Fitting a nanobody to a bacterial Ogr/Delta-type zinc finger protein

The surface our nanobody covers on this bacterial zinc finger Ogr/Delta-type domain-containing protein spans a helical stretch, several strands and neighbouring loops.

Target sequence: MTEQDKTICPHCNTKMKRWESPATYSWGTDHLYICFNDECEYYKRSWDFTLKKIGIKAGYRHRYDPNTGQLGPFPVNTPLAGKDGIVEE

Starting nanobody: EVQLVESGGGLVQPGRSLTLSCAASGFTLSIYFEGWYRQAPGKQRELVAAILGPNIYYIDSVRGRFTISRDNAKNSIYLQMNSLRPEDTALYYCARGLISGLYFDSHFYWGQGTQVTVSS

Predicted complex (target, then binder):
């Protein structure tokens, strides 16, 4: 076993997408890795959680910041939010 | 330990403005949600304004009059309340929701509230 690959989503085991912030976002980094799997349980549960707990129709995806090592939510207001920042490589 | 402390409430005349502040300490997880709620006597607590990442939300009754903002250096959020009306009278609470990136785990924290009273 080599080192844990943080570009694989720990919640659904799919390969995450490299993401570069469009001008309308301010994440303080030149790129992130984000899980854009719509079937990811972390993502699916987030919509129910946000509506029930906060009262807003929104969700979040799993994100990894390779510059800081931080993991956390990437907030989205639609299933398509943020997809314009995906970098195909 | 996580603490949220609101300030800036008071008694003001209709049409006037107030700025509420909420300072936080002790946070170690990624912030997902930051917001203001209010609760008038005999009513349920209701969301007023929220920041979720790049997105800002307001309830209809305050849109155009209230502005939520964040100062990262002070780890604080603010609610600028303009054109205040008697129906804005309530105890205002700030709240923060943290989401773990590794676990499906969430924590919500509330302040004690600051009273806003709008009366002639």
């Amino acid at each position: 076993m080599t080192e844990q690959d943080k570009t694989i989503c720990p919640h659904c085991n799919t390969k995450m997408k490299r993401w570069e912030s469009p001008a309308t976002y301010s994440w303080g980094t030149d790129h992130l890795y984000i899980c854009f799997n719509d079937e990811c349980e972390y993502y699916k549960r987030s919509w129910d959680f946000t509506l029930k707990k906060i009262g807003i129709k929104a969700g979040y995806r799993h994100r990894y910041d390779p510059n800081t090592g931080q993991l956390g939510p990437f907030p989205v207001n639609t299933p398509l939010a943020g997809k314009d920042g995906i970098v195909e490589e | 330990e996580v603490q949220l402390v609101e300030s800036g409430g008071g008694l003001v005349q209709p049409g006037r403005s107030l700025t509420l502040s909420c300072a936080a300490s002790g946070f170690t997880l990624s912030i997902y949600f930051e917001g203001w709620y209010r609760q008038a006597p005999g009513k349920q607590r209701e969301l007023v304004a929220a920041i979720l990442g790049p997105n800002i939300y307001y309830i209809d009754s305050v849109r155009g009059r209230f502005t939520i903002s964040r100062d990262n250096a002070k780890n604080s959020i603010y609610l600028q309340m303009n054109s205040l009306r008697p129906e804005d009278t309530a105890l205002y609470y700030c709240a923060r929701g943290l989401i773990s990136g590794l676990y499906f785990d969430s924590h919500f924290y509330w302040g004690q509230g600051t009273q806003v009273t709008v009366s002639s």

Every structure and binding verdict here comes from computation, not experiment. Numbering runs sequentially along each chain, without an antibody scheme. Each round makes swaps in the incumbent, the best binder so far.

Problem: Does Ser30Gly/Tyr57Phe/Leu102Tyr gain or lose affinity?

Solution: It loses predicted affinity, so the starting design stays. Binder position 102 moves from target Leu71 to His11, while binder Phe104 leaves target Tyr42 and Arg45. Disturbing the CDR3 loop may be the cost.

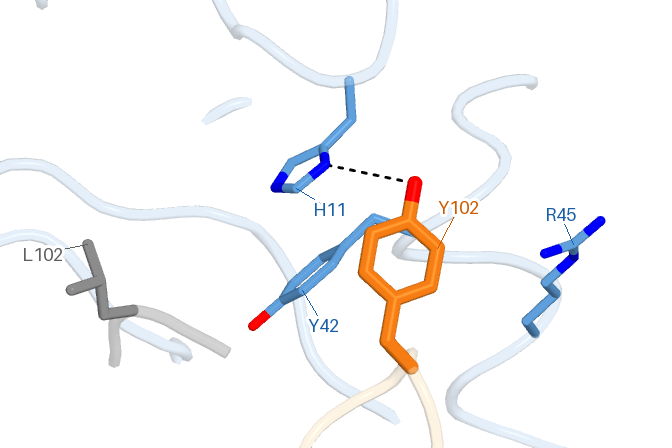
Leu102Tyr near target His11, Tyr42 and Arg45, with the old binder overlaid on the new pose (old side chain gray, new orange, target blue). Each close-up shows one of several predicted models, with close polar atoms joined by dashes; the text counts only contacts that most of the models share.

Problem: Would skipping Leu52Phe/Asn55Leu/Tyr57Phe/Gly97Met mean missing a better binder?

Solution: Yes, it is predicted to bind better and becomes the incumbent. Where leucine only grazed, Phe52 settles against target Thr50, Ile56, Ala58, Tyr60 and Pro75. Leu55 extends a glancing contact across target Tyr25, Pro75, Val76 and Asn77. Phe57 adds target Ala58, and Met97 reaches target Phe49 and Ile54. Together they probably bury more nonpolar surface.

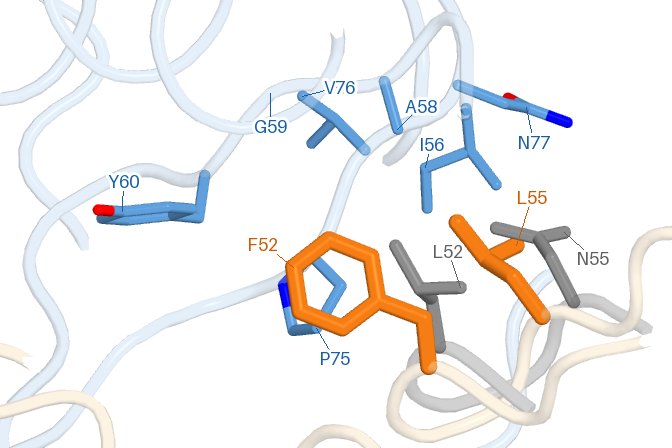
Leu52Phe/Asn55Leu beside target Ile56, Tyr60, Pro75 and Asn77.

Problem: Which way does affinity move with Leu55Gln/Leu102Gln/Phe104Asp?

Solution: Sharply downward in the prediction. No reliable pose emerges, so we can only infer that polar replacements forfeit hydrophobic contacts around target Pro75, Leu71 and Tyr42.

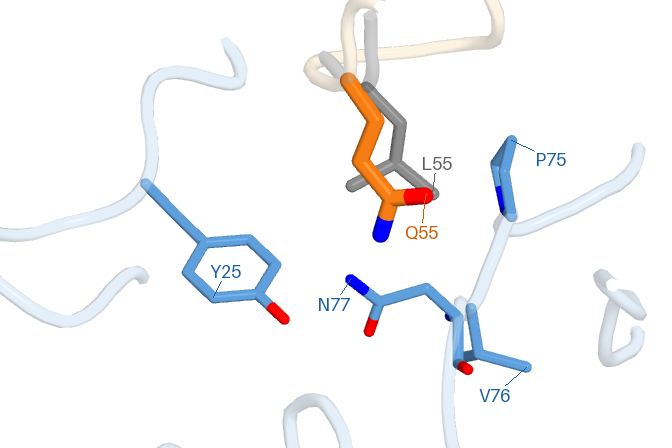
Leu55Gln with target Tyr25, Pro75, Val76 and Asn77.

Problem: Is Phe33Leu/Phe52Tyr/Pro54Phe/Leu55Val predicted to be the better binder?

Solution: No, far worse. The pose shifts: Tyr52 loses target Thr50, Ile56, Ala58 and Tyr60, and Phe54 exchanges target Trp27 and Pro75 for Phe74 and Ala81. The reshaped CDR2 may no longer fit its old seat.

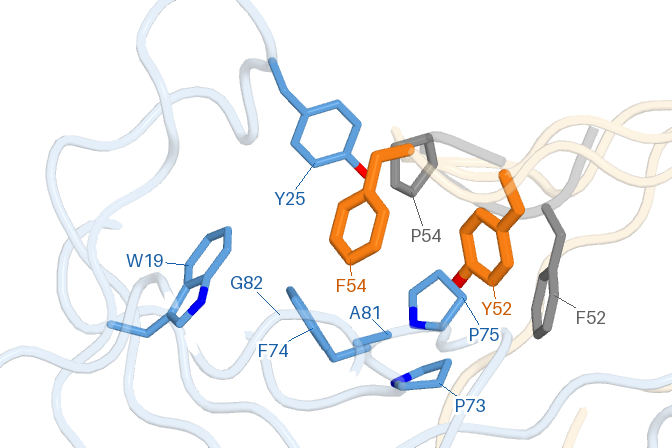
Phe52Tyr/Pro54Phe near target Tyr25, Phe74 and Pro75.

Problem: Will Phe52Gln/Gly53Tyr/Met97Leu/Ser106Thr let the binder engage more strongly?

Solution: No, predicted binding is far weaker, with no trustworthy pose to inspect. Removing the ring at binder position 52 while enlarging the neighbouring glycine may spoil the fit around target Pro75.

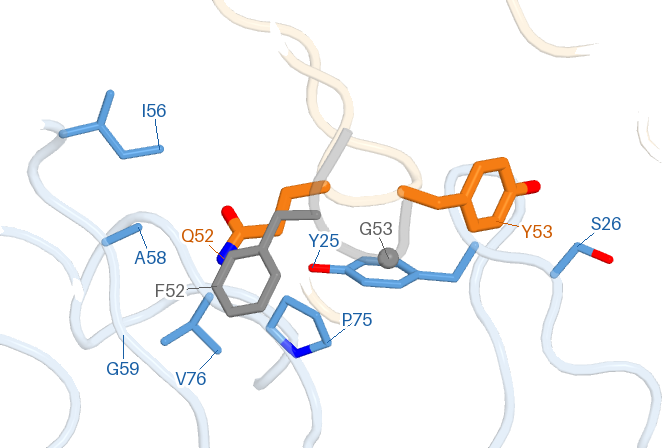
Phe52Gln/Gly53Tyr with target Tyr25, Ile56 and Pro75.

Problem: Is affinity gained or lost with Leu55Tyr/Ile99Met/Phe104Met/Phe108Tyr?

Solution: Neither; it is predicted to be similar, and the incumbent stays. Tyr55 hydrogen-bonds to target Tyr25, and Tyr108 to the target's Lys53 backbone. Met99 leaves target Tyr60, but Met104 moves onto it from Tyr42 and Arg45. Gains and losses seem to cancel.

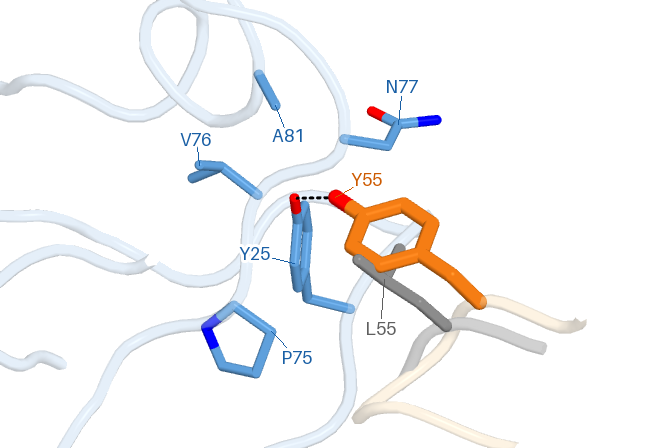
Leu55Tyr beside target Tyr25, Pro75 and Asn77.

Problem: If we drop Phe52Tyr/Ser100Trp/Tyr103Asn/Ser106Glu, do we miss a better binder?

Solution: No, modelled binding declines steeply. Tyr52 bonds to the target's Gly59 backbone but loses Thr50 and Tyr60. Binder positions 100 and 101 lose backbone hydrogen bonds to target Tyr42 and His11, suggesting that CDR3 loosens.

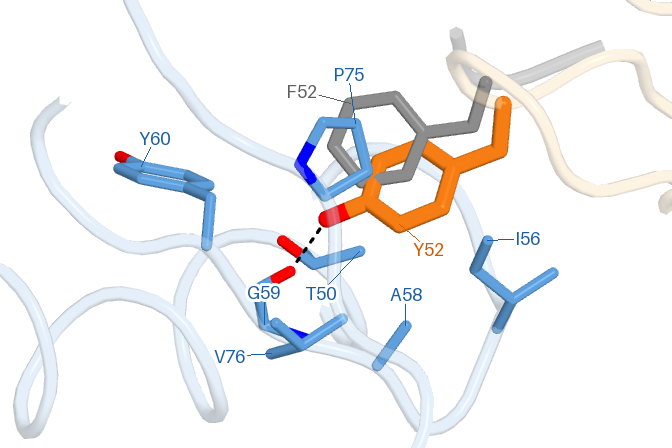
Phe52Tyr among target Ile56, Gly59 and Pro75.

Problem: Where does affinity go with Phe52Tyr/Leu55Met/Gly101Gln/Ser106Phe?

Solution: Far downward, by computation. Gln101 lacks glycine's backbone bonds to target His11 and His62, Met55 loses target Tyr25, and Tyr52 again leaves target Tyr60. Broader contact from binder Phe106 apparently cannot compensate.

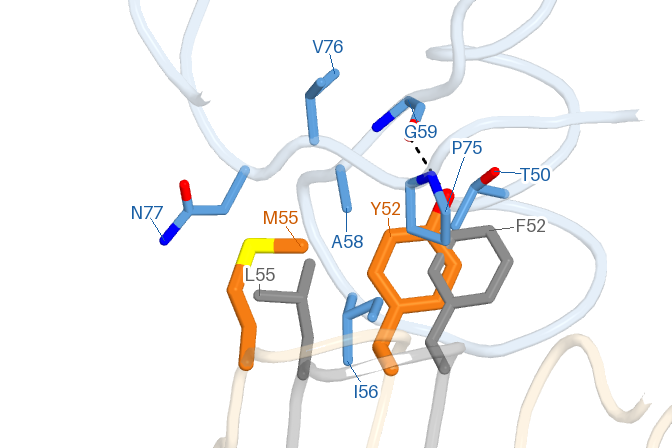
Phe52Tyr/Leu55Met near target Gly59, Pro75 and Asn77.

Problem: Does Thr28Ser/Phe52Leu/His107Arg make a better predicted binder?

Solution: No, a comparable one, which is not kept. Leu52 retains only target Pro75, while binder positions 28 and 107 remain unengaged. New hydrogen bonds from binder Ser30 and Tyr32 may compensate, so the ring at 52 appears replaceable.

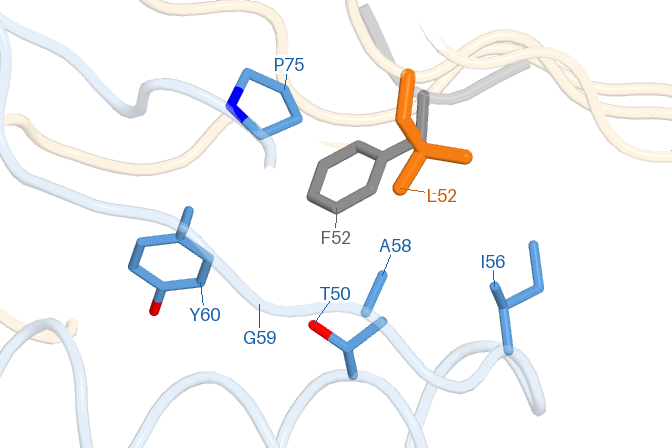
Phe52Leu beside target Ile56, Tyr60 and Pro75.

Problem: Will Phe52Trp/Gly101Thr/Tyr103Leu/Ser106Ile strengthen engagement?

Solution: No, it is expected to weaken. Trp52 trades target Ala58 for Pro73, and Thr101 still bonds to target His11 and His62. Binder Tyr32 loses target Arg63, but that also happens in the previous round without penalty. The contacts offer no clear explanation.

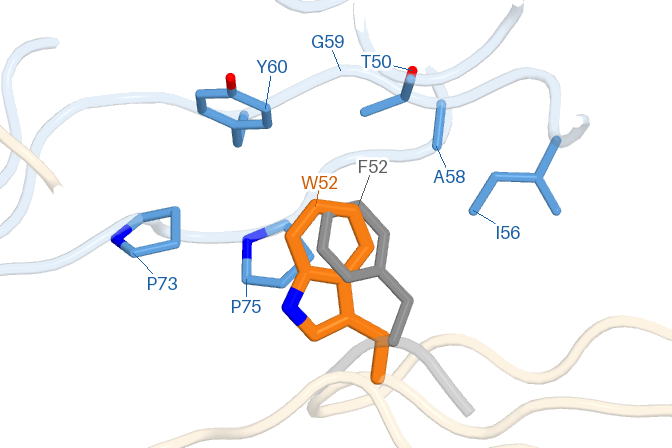
Phe52Trp among target Thr50, Tyr60, Pro73 and Pro75.

Problem: Tell me whether Phe33Val/Ile56Leu/Gly101Glu gains or loses affinity.

Solution: Neither; predicted affinity is about unchanged, and the incumbent stays. Glu101 replaces backbone bonds to target His11 and His62 with side-chain bonds, plausibly an even exchange. Val33 keeps target Ile54 and adds Ile56, while the binder's own position 56 stays unengaged.

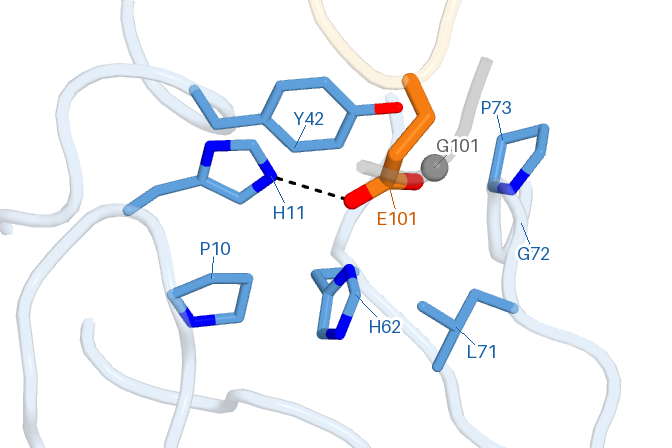
Gly101Glu near target His11 and His62.

Problem: Would omitting Gly101Trp/Leu102Tyr/Phe104Asn cost us a better binder?

Solution: No, it is modelled to bind about equally. Asn104 gives up target Tyr42 and Arg45, and Tyr102 leaves target Pro10 and Leu71. However, Trp101 covers the latter pair and binder Tyr103 reaches target Arg45, so neighbours seem to fill in.

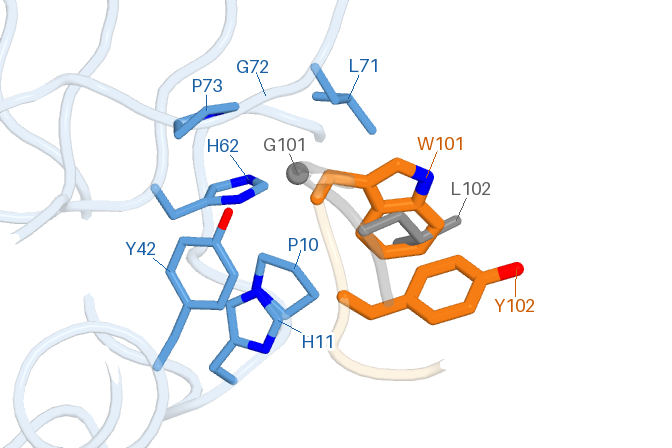
Gly101Trp/Leu102Tyr beside target Pro10, His62 and Leu71.

Problem: In which direction does Tyr32Ile/Phe57Gln/Tyr103Ile move affinity?

Solution: Predicted affinity falls a long way. Ile32 loses target Trp27 and Arg63, and Gln57 loses target Ala58. Binder Leu55, Ile99 and Ser100 also shed contacts, suggesting a disturbance across the loops.

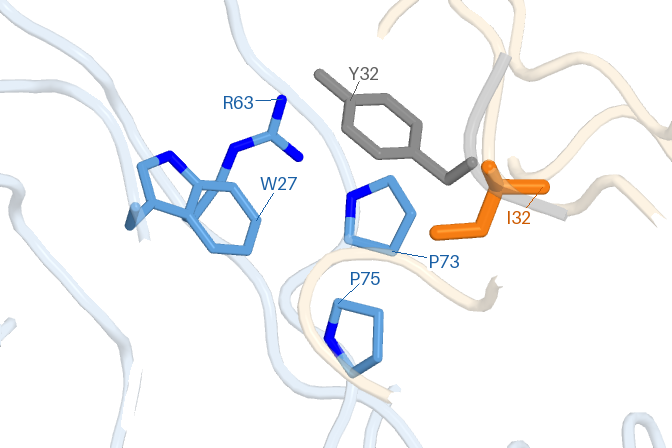
Tyr32Ile near target Trp27, Arg63 and Pro73.

Problem: Is Leu55Gln/Tyr103Phe/Phe104Ser/Phe108Thr predicted to beat the incumbent?

Solution: No, it fares far worse. Gln55 holds only target Asn77, Ser104 abandons target Tyr42 and Arg45, and Thr108 releases target Lys53 and Ile54. As in round three, several polar replacements together probably sacrifice too much hydrophobic contact.

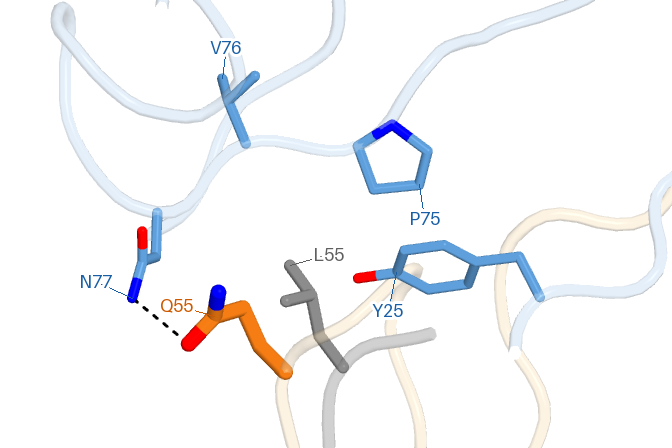
Leu55Gln beside target Pro75, Val76 and Asn77.

Problem: Will Tyr32His/Gly53Val/Phe104Met give a stronger grip?

Solution: No, a weaker one is predicted. His32 and Met104 preserve most old contacts, but binder Phe52 loses target Thr50 and Ala58, and binder Pro54 loses target Trp27. Branched Val53, between them, may distort CDR2.

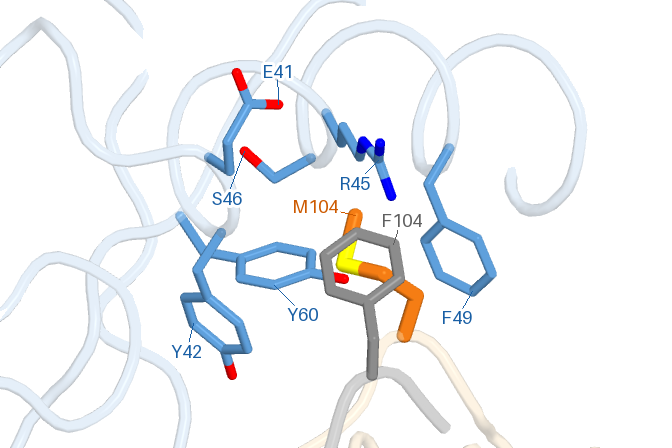
Phe104Met near target Tyr42 and Arg45.

Problem: Does Phe57Tyr/Tyr103Arg/Phe104Arg bring a gain or a loss of affinity?

Solution: A predicted loss. Arg103 lies close to target Arg45, where like charges probably repel, and Arg104 loses the ring's contacts. Tyr57 trades target Ala58 for a hydrogen bond to the target's Lys57 backbone.

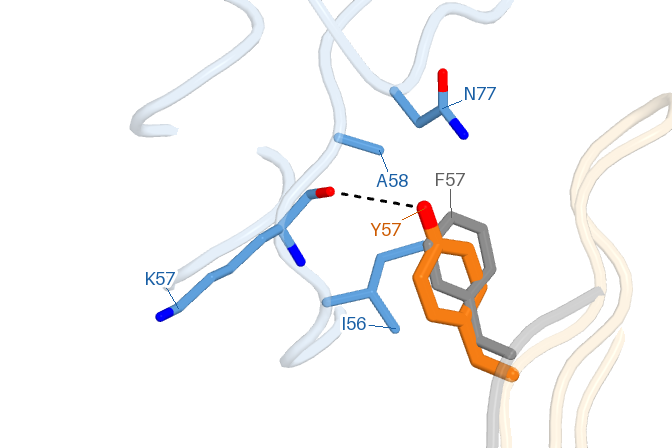
Phe57Tyr beside target Ile56, Lys57 and Ala58.

Problem: Would passing over Phe33Val/Gly101Glu/Tyr103Asp/His107Glu mean missing a better binder?

Solution: Yes, predicted binding improves, making this the incumbent. Previously idle, position 107 now forms a salt bridge with target Lys53. Glu101 bonds to target His11, His62 and the Gly72 backbone, and Val33 keeps target Ile54. Those two swaps brought no gain in round eleven's combination, which points toward Glu107 or Asp103, although the latter makes no lasting contact.

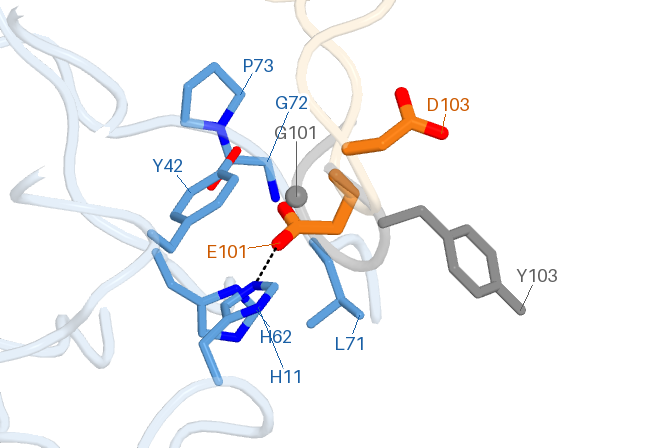
Gly101Glu/Tyr103Asp near target His11, His62 and Gly72.

Problem: Which way does Gly53Val/Met97Asp/Ser100Val/Phe104Val send affinity?

Solution: Steeply downward in the model. The incumbent's Phe104 spans target Tyr42, Arg45, Ser46, Phe49 and Tyr60; valine holds none of them. Asp97 leaves target Phe49 and Ile54, and Val100 loses the backbone bond to target Tyr42. CDR3 seems to surrender much of its hold on the helix.

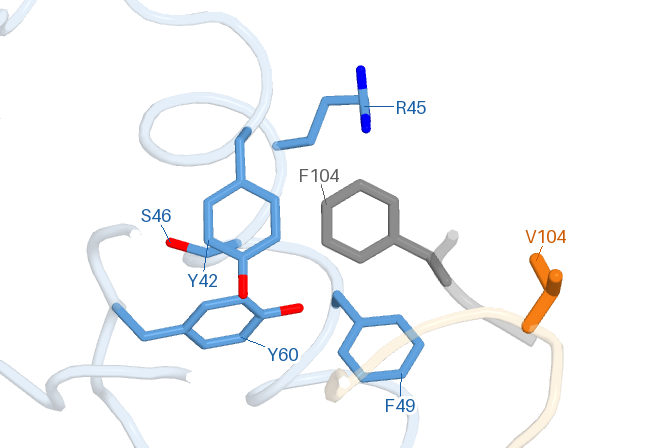
Phe104Val beside target Tyr42, Phe49 and Tyr60.

Problem: Is Ser30Gly/Ile31Phe/Phe108Pro predicted to bind better?

Solution: Yes, and it becomes the incumbent. Phe31 keeps target Trp27 and Pro73 and adds Pro75, plausibly because aromatic rings sit well against prolines. Pro108 only skims target Ile54, but binder Tyr37 now leans against that residue. Binder position 30 remains unengaged, and no swap is tested alone.

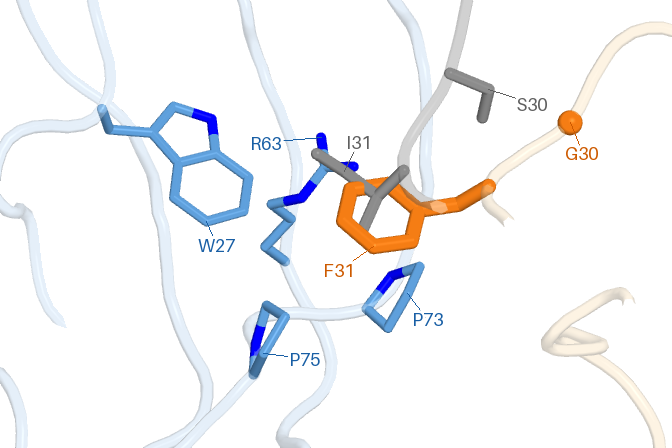
Ser30Gly/Ile31Phe near target Trp27, Pro73 and Pro75.

The best design carries the swaps of rounds two, seventeen and nineteen, and is predicted to bind far better than the start, with a confidently modelled interface.

Final nanobody: EVQLVESGGGLVQPGRSLTLSCAASGFTLGFYVEGWYRQAPGKQRELVAAIFGPLIFYIDSVRGRFTISRDNAKNSIYLQMNSLRPEDTALYYCARMLISELDFDSEPYWGQGTQVTVSS

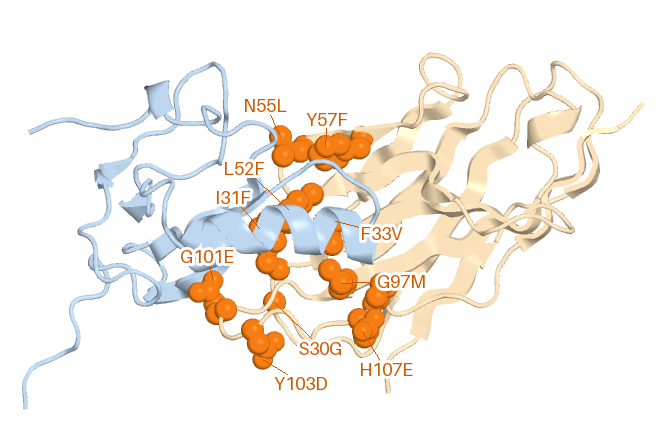
The final complex, with the target pale blue, the binder pale orange and side chains changed from the start as orange spheres.

What does this target want? The predictions favor broad hydrophobic coverage. Binder Phe31, Pro54 and Leu55 cover the target's Tyr25, Trp27 and Pro75 region, while binder Phe52 and Phe57 meet target Ile56 and Ala58. Along the helix, binder Val33, Tyr37 and Met97 gather around target Ile54, and binder Phe104 bridges target Tyr42, Phe49 and Tyr60, sharing the last with binder Ile99.

They also favor polar groups with specific partners: the binder's Ser100 backbone at target Tyr42, glutamate at 101 beside target His62, and glutamate at 107 opposite target Lys53.

They disfavor combinations that make several hydrophobic contact residues polar, enlarge binder Gly53, put tyrosine or tryptophan at binder position 52, or bring arginine near target Arg45. Because the swaps always come in groups, each of these preferences remains an inference.